The target is the divalent-cation tolerance protein CutA from Hyphomicrobiales.

Target sequence: MGTPMENADRPVLIYATFPTLEEAKRVGSTLVSQRLAACVNVFPGMISIYQWKGAQAEDNEVAMIIKTRAGLADAVMTETKKQHPHEVPALLVLPTEGGSDDYCAWIMSETKDGGV

Starting antibody Fv, with heavy (HC) and light (LC) variable domains each numbered sequentially: VH: EVQLQESGPSLVKPSQTLSLTCSVTGDTKDIYLWSWIRKFPGNKLEYMGYISQSGIINYHPSLKSRISITRDTSKNQYYLQLNSVTTEDTATYYCASNGKNVWGAGTTVTVSS VL: DIVLTQSPATLSVTPGDSVSLSCRASQSVRDFLHWYQQKSHESPRLLIKYASELASGIPSRFSGSGSGTDFTLSINSVETEDFGMYFCQQSFIGSRTFGGGTKLEIK

Here is the predicted structure of the unmutated complex.
Amino acid sequence: MGTPMENADRPVLIYATFPTLEEAKRVGSTLVSQRLAACVNVFPGMISIYQWKGAQAEDNEVAMIIKTRAGLADAVMTETKKQHPHEVPALLVLPTEGGSDDYCAWIMSETKDGGV
Amino acid sequence: EVQLQESGPSLVKPSQTLSLTCSVTGDTKDIYLWSWIRKFPGNKLEYMGYISQSGIINYHPSLKSRISITRDTSKNQYYLQLNSVTTEDTATYYCASNGKNVWGAGTTVTVSS
Amino acid sequence: DIVLTQSPATLSVTPGDSVSLSCRASQSVRDFLHWYQQKSHESPRLLIKYASELASGIPSRFSGSGSGTDFTLSINSVETEDFGMYFCQQSFIGSRTFGGGTKLEIK
Repeated sequence: MGTPMENADRPVLIYATFPTLEEAKRVGSTLVSQRLAACVNVFPGMISIYQWKGAQAEDNEVAMIIKTRAGLADAVMTETKKQHPHEVPALLVLPTEGGSDDYCAWIMSETKDGGV
Repeated sequence: EVQLQESGPSLVKPSQTLSLTCSVTGDTKDIYLWSWIRKFPGNKLEYMGYISQSGIINYHPSLKSRISITRDTSKNQYYLQLNSVTTEDTATYYCASNGKNVWGAGTTVTVSS
Repeated sequence: DIVLTQSPATLSVTPGDSVSLSCRASQSVRDFLHWYQQKSHESPRLLIKYASELASGIPSRFSGSGSGTDFTLSINSVETEDFGMYFCQQSFIGSRTFGGGTKLEIK
């Protein structure tokens, strides 16, 4: 289990949801082309169940997992918010405790955070 | 434009905690990481760690048992605590931003009895 | 930690000379290698990011090259304001680390 004091710059995942596949793909493509993410995984067919204004709601949505480095998580969330149709999009950072060495190195090599 | 300024004591006794503040003024749009770096006598630099705007932290492994980097976003202030200091922690301490690559002027801290 | 070794430790030159500074990494950092300048009584200033990208506002006499483990900062026709310390930094993975520095001084 990692603590804030043990964390080196390493891969993280960002969980995001979108109302449609087209929106998820558009945002995902932007993140990858800008080198803010190494890749994104898009999962259509997600069912959201939640309470909204006193009633239970159910929606068909799209989930997306964004693979990036910890130092870019805020930039990824900011860019995703800019393009997201909702005022308060679902965006959560998921730390990783490890992964295969080559895959982690690939994520790091595909993402650039501007130095310092 | 953005400006960073370090503040805190210039003299700290061994075994005490060093506490520094980075005060930020100006436009912080598109700045996502706030870093602490120190320069030892002899012109050696050490990256100490960062905190992101959302609170994600990265620390140098040699410091991880002693370091704490925190923030107060309502004040645009970022804090460094270094516990159990020794004379080897004598250095000039800088805060820096990644997005605009701006550094504070630095503050020199001497650890001495 | 990825160790960055800079050479030479000191380089004495006359204004107008062209120089190259070396940074060698203990393992590949791809192109995640950055160069900083620090003059006396000033804060460090970014010169080159990602091995070869000139930072905003930096004169074109500065250039960077290399990838993997061997990197070079070049200064074409050194000017008097260029004297000072030069540091490389890697940001590929793990903790970010600095090289030991090269002092560029007037002969």

All structures and changes in binding described here are predicted, not measured.

## Candidate 1: HC 33 and 54

Relative to the starting design, our first baseline, HC Leu33Glu with HC Ser54Ala is predicted to make a far poorer binder. No reliable pose emerges, so only the old contacts can guide us. HC Leu33, in CDR-H1, rests against target Gly71, while HC Ser54, in CDR-H2, hydrogen-bonds to target Asp74. Alanine lacks serine's hydroxyl, and glutamate puts a charge where a hydrophobic group sat. Either could be costly.

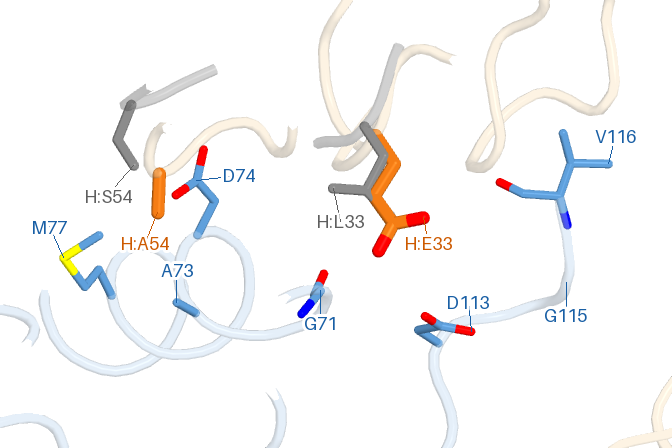
HC Leu33Glu and HC Ser54Ala are laid onto the baseline pose near target Gly71 and Asp74, with old side chains gray, new ones orange and target residues blue. Only one of the repeated predictions is pictured each time, with dashes for its possible hydrogen bonds; the text follows the consensus of the predictions, so the two can differ.

## Candidate 2: HC 32 and 54, LC 32

For HC Tyr32His, HC Ser54Tyr and LC Phe32Tyr together, the prediction is much weaker binding. The complex cannot be modelled with confidence. In the baseline, HC Tyr32 lies on a target helix at Asp74, Ala75 and Thr78, and LC Phe32 meets target Ser109, Thr111 and Lys112. Histidine may cover the helix less well, or tyrosine may fit poorly at HC 54, but the effects cannot be separated.

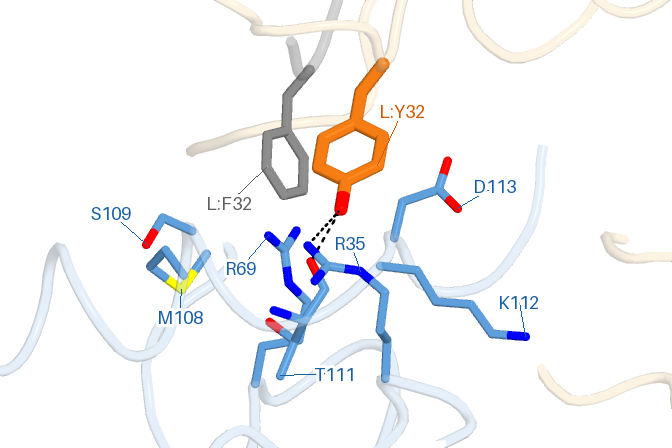
LC Phe32Tyr is shown near target Ser109, Thr111 and Lys112.

## Candidate 3: HC 59

The HC Tyr59Thr variant is predicted to bind about as strongly as the baseline. HC Tyr59 forms a backbone-to-backbone hydrogen bond with target Asn7, whereas threonine only grazes target residues 6 to 8. Elsewhere, LC His34 and LC Tyr50 gain hydrogen bonds to target Asp113, while two salt bridges disappear. These changes may offset one another. The baseline is kept.

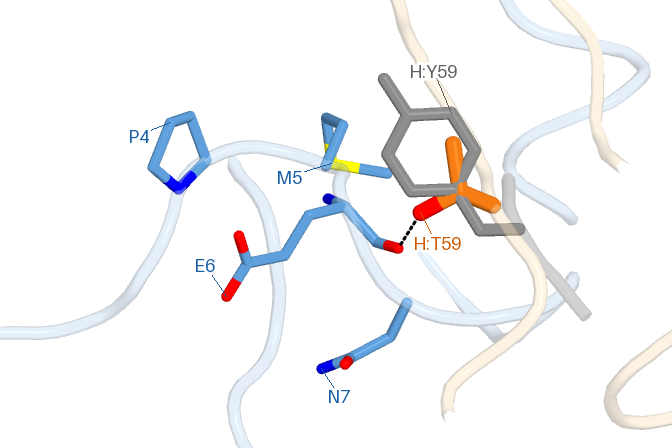
HC Tyr59Thr is shown beside target Glu6 and Asn7.

## Candidate 4: LC 96

The binder bearing LC Arg96Pro is expected to engage the target less tightly than the baseline does, and its pose is uncertain. This CDR-L3 arginine forms salt bridges with target Asp9 and Asp113 and hydrogen-bonds to the backbone of target Gly115 and Val116. Proline offers neither charge nor hydrogen-bond donors, and it constrains the loop, which plausibly explains the loss.

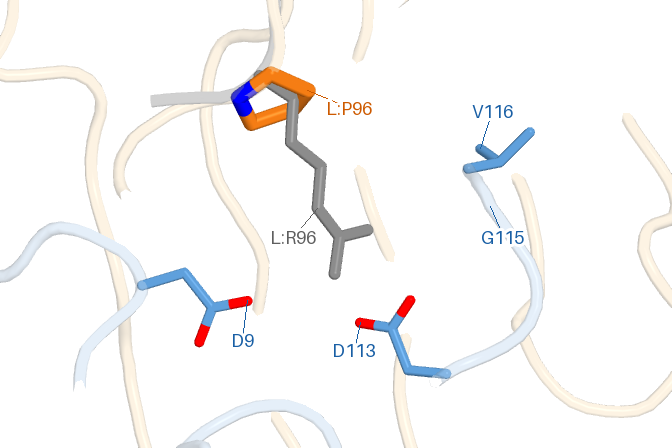
LC Arg96Pro is laid onto the baseline pose among target Asp9, Asp113, Gly115 and Val116.

## Candidate 5: HC 54, LC 50

Against the baseline, HC Ser54Arg with LC Tyr50Phe yields a better predicted binder. Arginine replaces serine's hydrogen bonds to target Asp74 with packing and a salt bridge, a natural match for a carboxylate. In CDR-L2, phenylalanine gives up tyrosine's hydrogen bonds to the backbone of target Asp113 and Gly114, and lies against these residues and target Arg35.

The pose also shifts: HC Leu33 reaches target Leu72, and HC Tyr50 trades its bond to target Gly71 for one to target Asp9. Neither replacement can claim the gain alone, and both enter the new baseline.

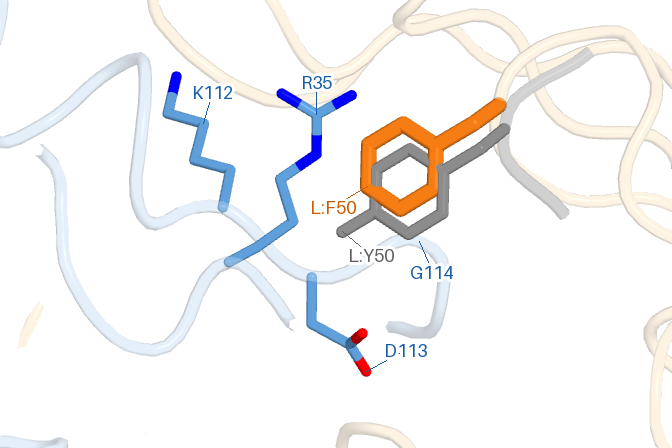
LC Tyr50Phe is shown near target Arg35, Asp113 and Gly114, with the old binder laid onto the new pose.

## Candidate 6: HC 33, 35 and 59

With HC Leu33Ala, HC Ser35Asn and HC Tyr59Asn, computed binding falls sharply. Alanine loses leucine's contacts with target Gly71 and Leu72. HC Asn35 presses against target Val116, where serine made a backbone hydrogen bond. HC 59, already marginal, has no persistent contact. The lost leucine packing and the larger side chain at HC 35 are the likelier causes.

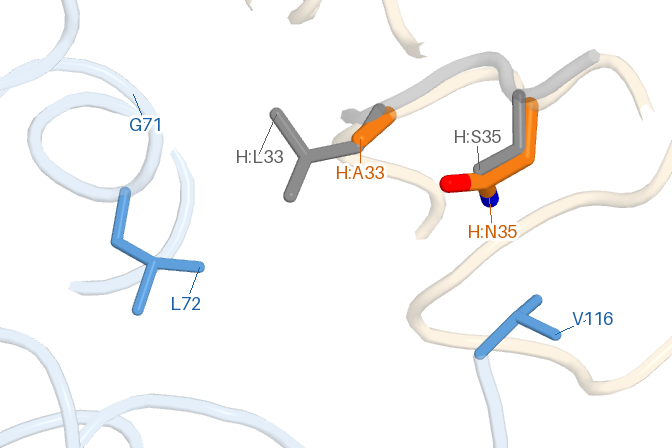
HC Leu33Ala and HC Ser35Asn are shown with target Gly71, Leu72 and Val116.

## Candidate 7: HC 55

The HC Gly55Tyr variant is expected to bind far less strongly, and the model settles on no dependable pose. The backbone of this CDR-H2 glycine hydrogen-bonds to target Asn7. Glycine permits tight turns and close approaches, so a large ring may distort the loop or obstruct the target.

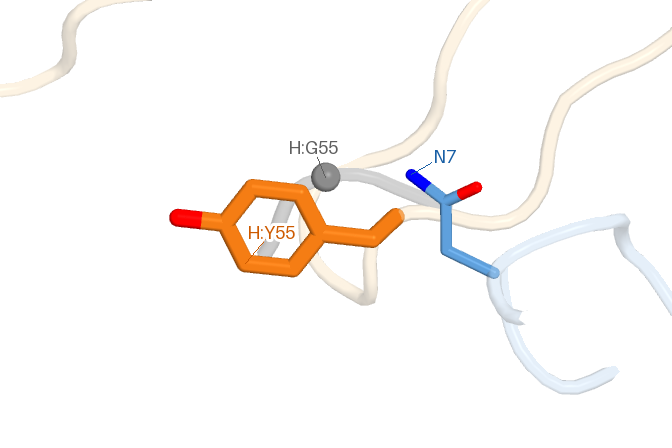
HC Gly55Tyr is laid onto the baseline pose beside target Asn7.

## Candidate 8: HC 54, LC 31

A binder carrying HC Arg54Glu and LC Asp31Leu is predicted to hold the target much less tightly. Its pose is unresolved, but both replacements remove baseline salt bridges: HC Arg54 with target Asp74, and LC Asp31 with target Arg35. Glutamate would also set one negative charge against another. Lost charge complementarity is a reasonable explanation, though each site's share is unknown.

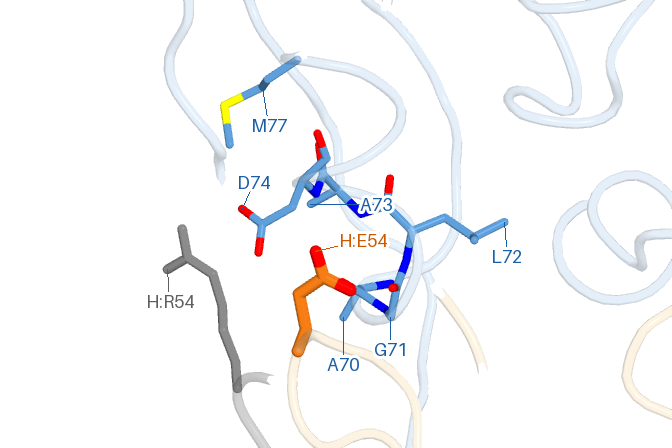
HC Arg54Glu is laid onto the baseline pose near target Asp74.

## Candidate 9: LC 91

Relative to the baseline, LC Ser91Glu makes a better binder in the prediction. This CDR-L3 position keeps its packing and backbone hydrogen bond with target Lys112, and glutamate adds a hydrogen bond to the backbone of target Gly115. LC His34 also gains a bond to that glycine.

Two other backbone bonds from CDR-L3 are lost, and the new carboxylate sits near the like-charged target Asp113. A firmer modelled hold on the target's C-terminal tail apparently outweighs these costs. LC Glu91 joins the baseline.

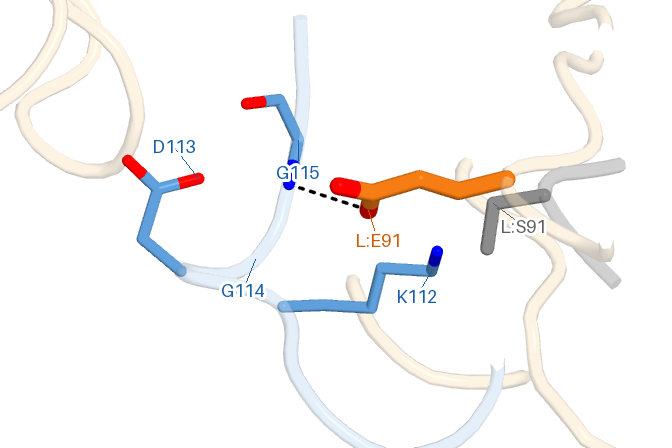
LC Ser91Glu is shown against target Lys112 to Gly115.

## Candidate 10: LC 32

For LC Phe32Tyr alone, predicted binding is about the same. The CDR-L1 ring stays on target Lys112 and its new hydroxyl bonds to target Glu110, but packing with target Arg35 and Ser109 is lost. The exchange appears roughly even, and the baseline stands.

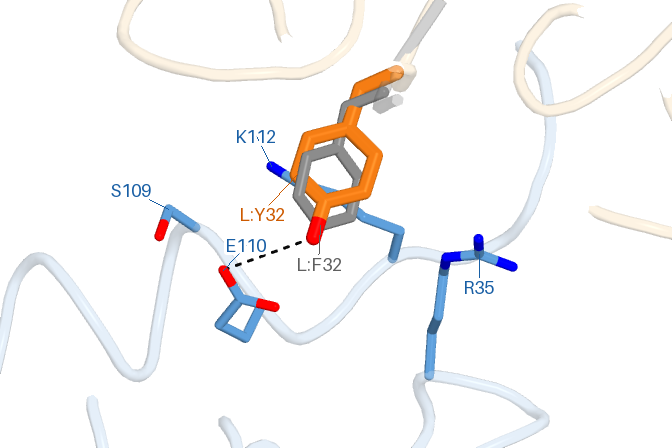
LC Phe32Tyr is shown among target Arg35, Ser109, Glu110 and Lys112.

## Candidate 11: HC 57 and 101, LC 32

The variant combining HC Ile57Thr, HC Asn101Val and LC Phe32Tyr is predicted to bind more strongly than the baseline. HC Thr57 loses isoleucine's packing on target Asn7 but keeps the backbone bonds to target Asn7 and Asp9. In CDR-H3, valine contacts target Gly115, where asparagine had no lasting partner, and HC Asn98 gains a bond to the backbone of target Val116. LC Tyr32 bonds to target Glu110, this time retaining contact with target Arg35.

Because LC Phe32Tyr was neutral alone, the gain likely involves the HC replacements, perhaps through closer packing around the tail. All three are carried forward.

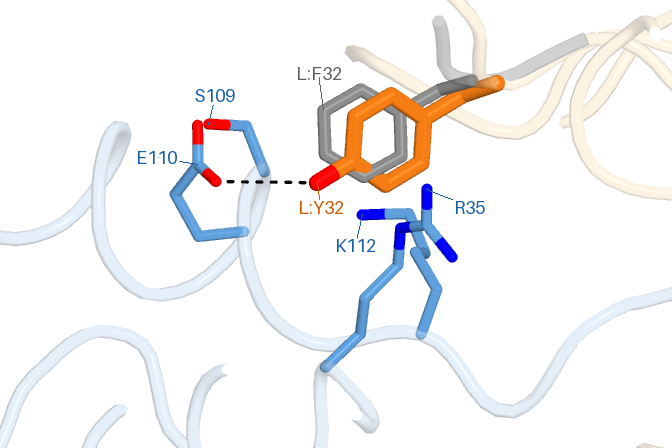
LC Phe32Tyr is shown with target Arg35, Glu110 and Lys112.

## Candidate 12: HC 55, LC 91 and 92

The binder bearing HC Gly55Thr, LC Glu91Thr and LC Phe92Asn is expected to engage the target far less tightly. LC Thr91 keeps its backbone bond to target Lys112 but loses the packing there and the bond to target Gly115. LC Asn92 exchanges aromatic packing on target Ser109 for a backbone bond to target Lys112. HC Val101 also moves off target Gly115.

A loosened grip on the tail may explain the predicted loss. HC Thr55 only brushes target Asn7, as glycine did, but could strain its loop.

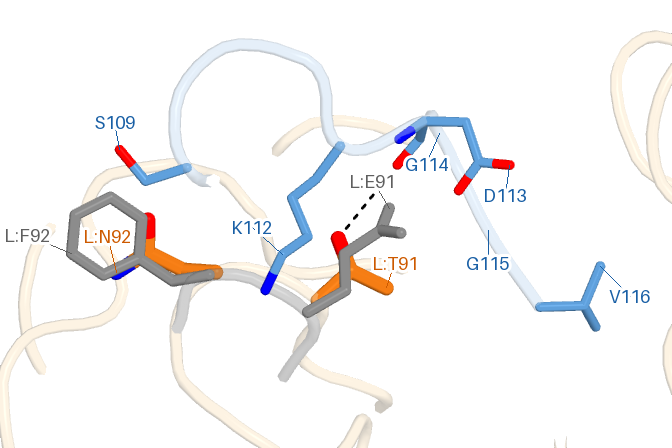
LC Glu91Thr and LC Phe92Asn are shown near target Ser109, Lys112 and Gly115.

## Candidate 13: HC 33, LC 50 and 91

Compared with the baseline, HC Leu33Ser, LC Phe50Tyr and LC Glu91Ser give a much poorer predicted binder, with no trustworthy pose. The LC replacements restore starting residues, undoing changes from two favorable steps and removing the glutamate that bonds to target Gly115. Serine at HC 33 is small and polar, and probably cannot reproduce leucine's packing on target Gly71 and Leu72. All three may contribute.

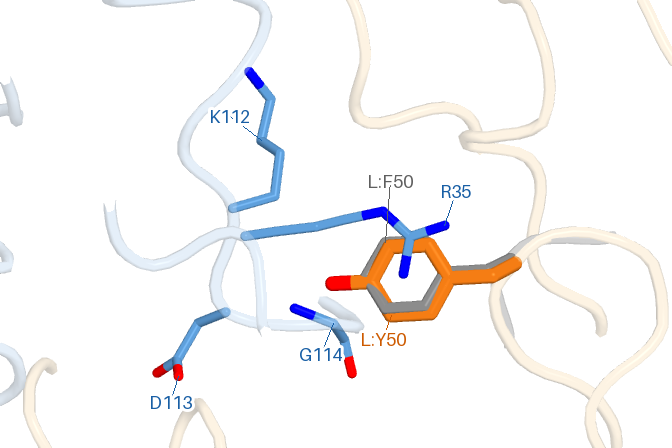
LC Phe50Tyr is laid onto the baseline pose near target Arg35, Lys112 and Gly114.

## Candidate 14: HC 32, 33 and 50

For HC Tyr32Phe, HC Leu33Arg and HC Tyr50Ser, the model predicts a large loss of binding. HC Phe32 still covers target Asp74 and Ala75 and adds target Thr78. HC Arg33 loses target Leu72 but forms salt bridges with target Asp9 and Asp113. HC Ser50 abandons tyrosine's hydrogen bonds to target Asp9 and Arg69, and the backbone bond between HC Thr57 and target Asp9 disappears.

New salt bridges therefore do not guarantee a gain. Here they seem unable to make up for the lost packing and hydrogen bonds.

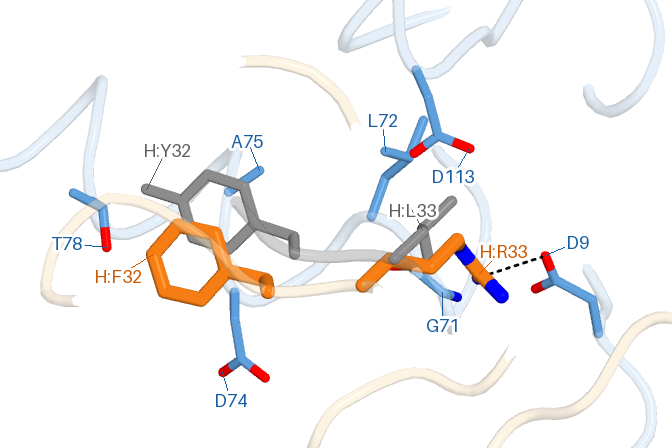
HC Tyr32Phe and HC Leu33Arg are shown near target Asp9, Gly71, Asp74 and Asp113.

## Candidate 15: HC 35

The HC Ser35Met variant is computed to bind far less strongly. Serine makes only slight contact with target Val116, while methionine packs against it. However, HC Tyr47 and HC Asn98 both lose their contacts with that valine, including the asparagine's hydrogen bond. The longer side chain likely crowds the tail's pocket, as asparagine may have in candidate 6.

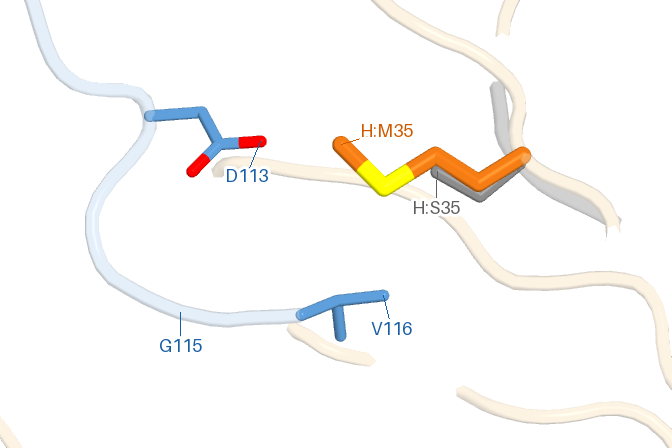
HC Ser35Met is shown beside target Asp113, Gly115 and Val116.

## What the predictions favor

The best design is candidate 11, predicted to bind far better than the start, with a confidently modelled interface. It carries HC Ser54Arg, HC Ile57Thr, HC Asn101Val, LC Phe32Tyr, LC Tyr50Phe and LC Ser91Glu.

Final sequence: VH: EVQLQESGPSLVKPSQTLSLTCSVTGDTKDIYLWSWIRKFPGNKLEYMGYISQRGITNYHPSLKSRISITRDTSKNQYYLQLNSVTTEDTATYYCASNGKVVWGAGTTVTVSS VL: DIVLTQSPATLSVTPGDSVSLSCRASQSVRDYLHWYQQKSHESPRLLIKFASELASGIPSRFSGSGSGTDFTLSINSVETEDFGMYFCQQEFIGSRTFGGGTKLEIK

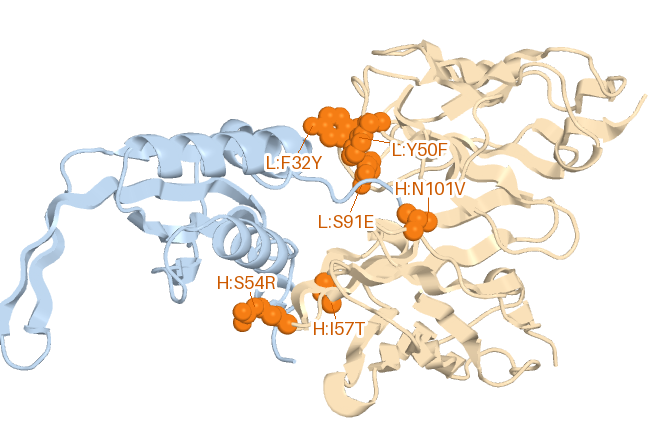
The final complex is shown with the target pale blue, the binder pale orange and side chains that differ from the start as orange spheres.

The predictions favor a binder that holds the target's tail, Lys112 to Val116, between its two chains. LC Glu91, LC His34, LC Arg96 and HC Asn98 hydrogen-bond to the tail's backbone, while LC Phe50 and HC Val101 supply nonpolar packing. A small residue at HC 35 appears to leave the room that target Val116 needs.

Around this anchor, the models favor complementary charges: HC Arg54 opposite target Asp74, and LC Asp31 opposite target Arg35. They also favor leucine at HC 33 against target Gly71 and Leu72, tyrosine at HC 50 for target Asp9 and Arg69, and aromatic rings at HC 32, LC 32 and LC 92. Several of these preferences rest only on combined replacements. HC 57 can work through its backbone, and HC 59 tolerates threonine.

The clearest things to avoid are bulk at HC 35 or HC 55 and proline at LC 96. An acid facing target Asp74 is also suspect, as is replacing HC Leu33, although neither is tested alone.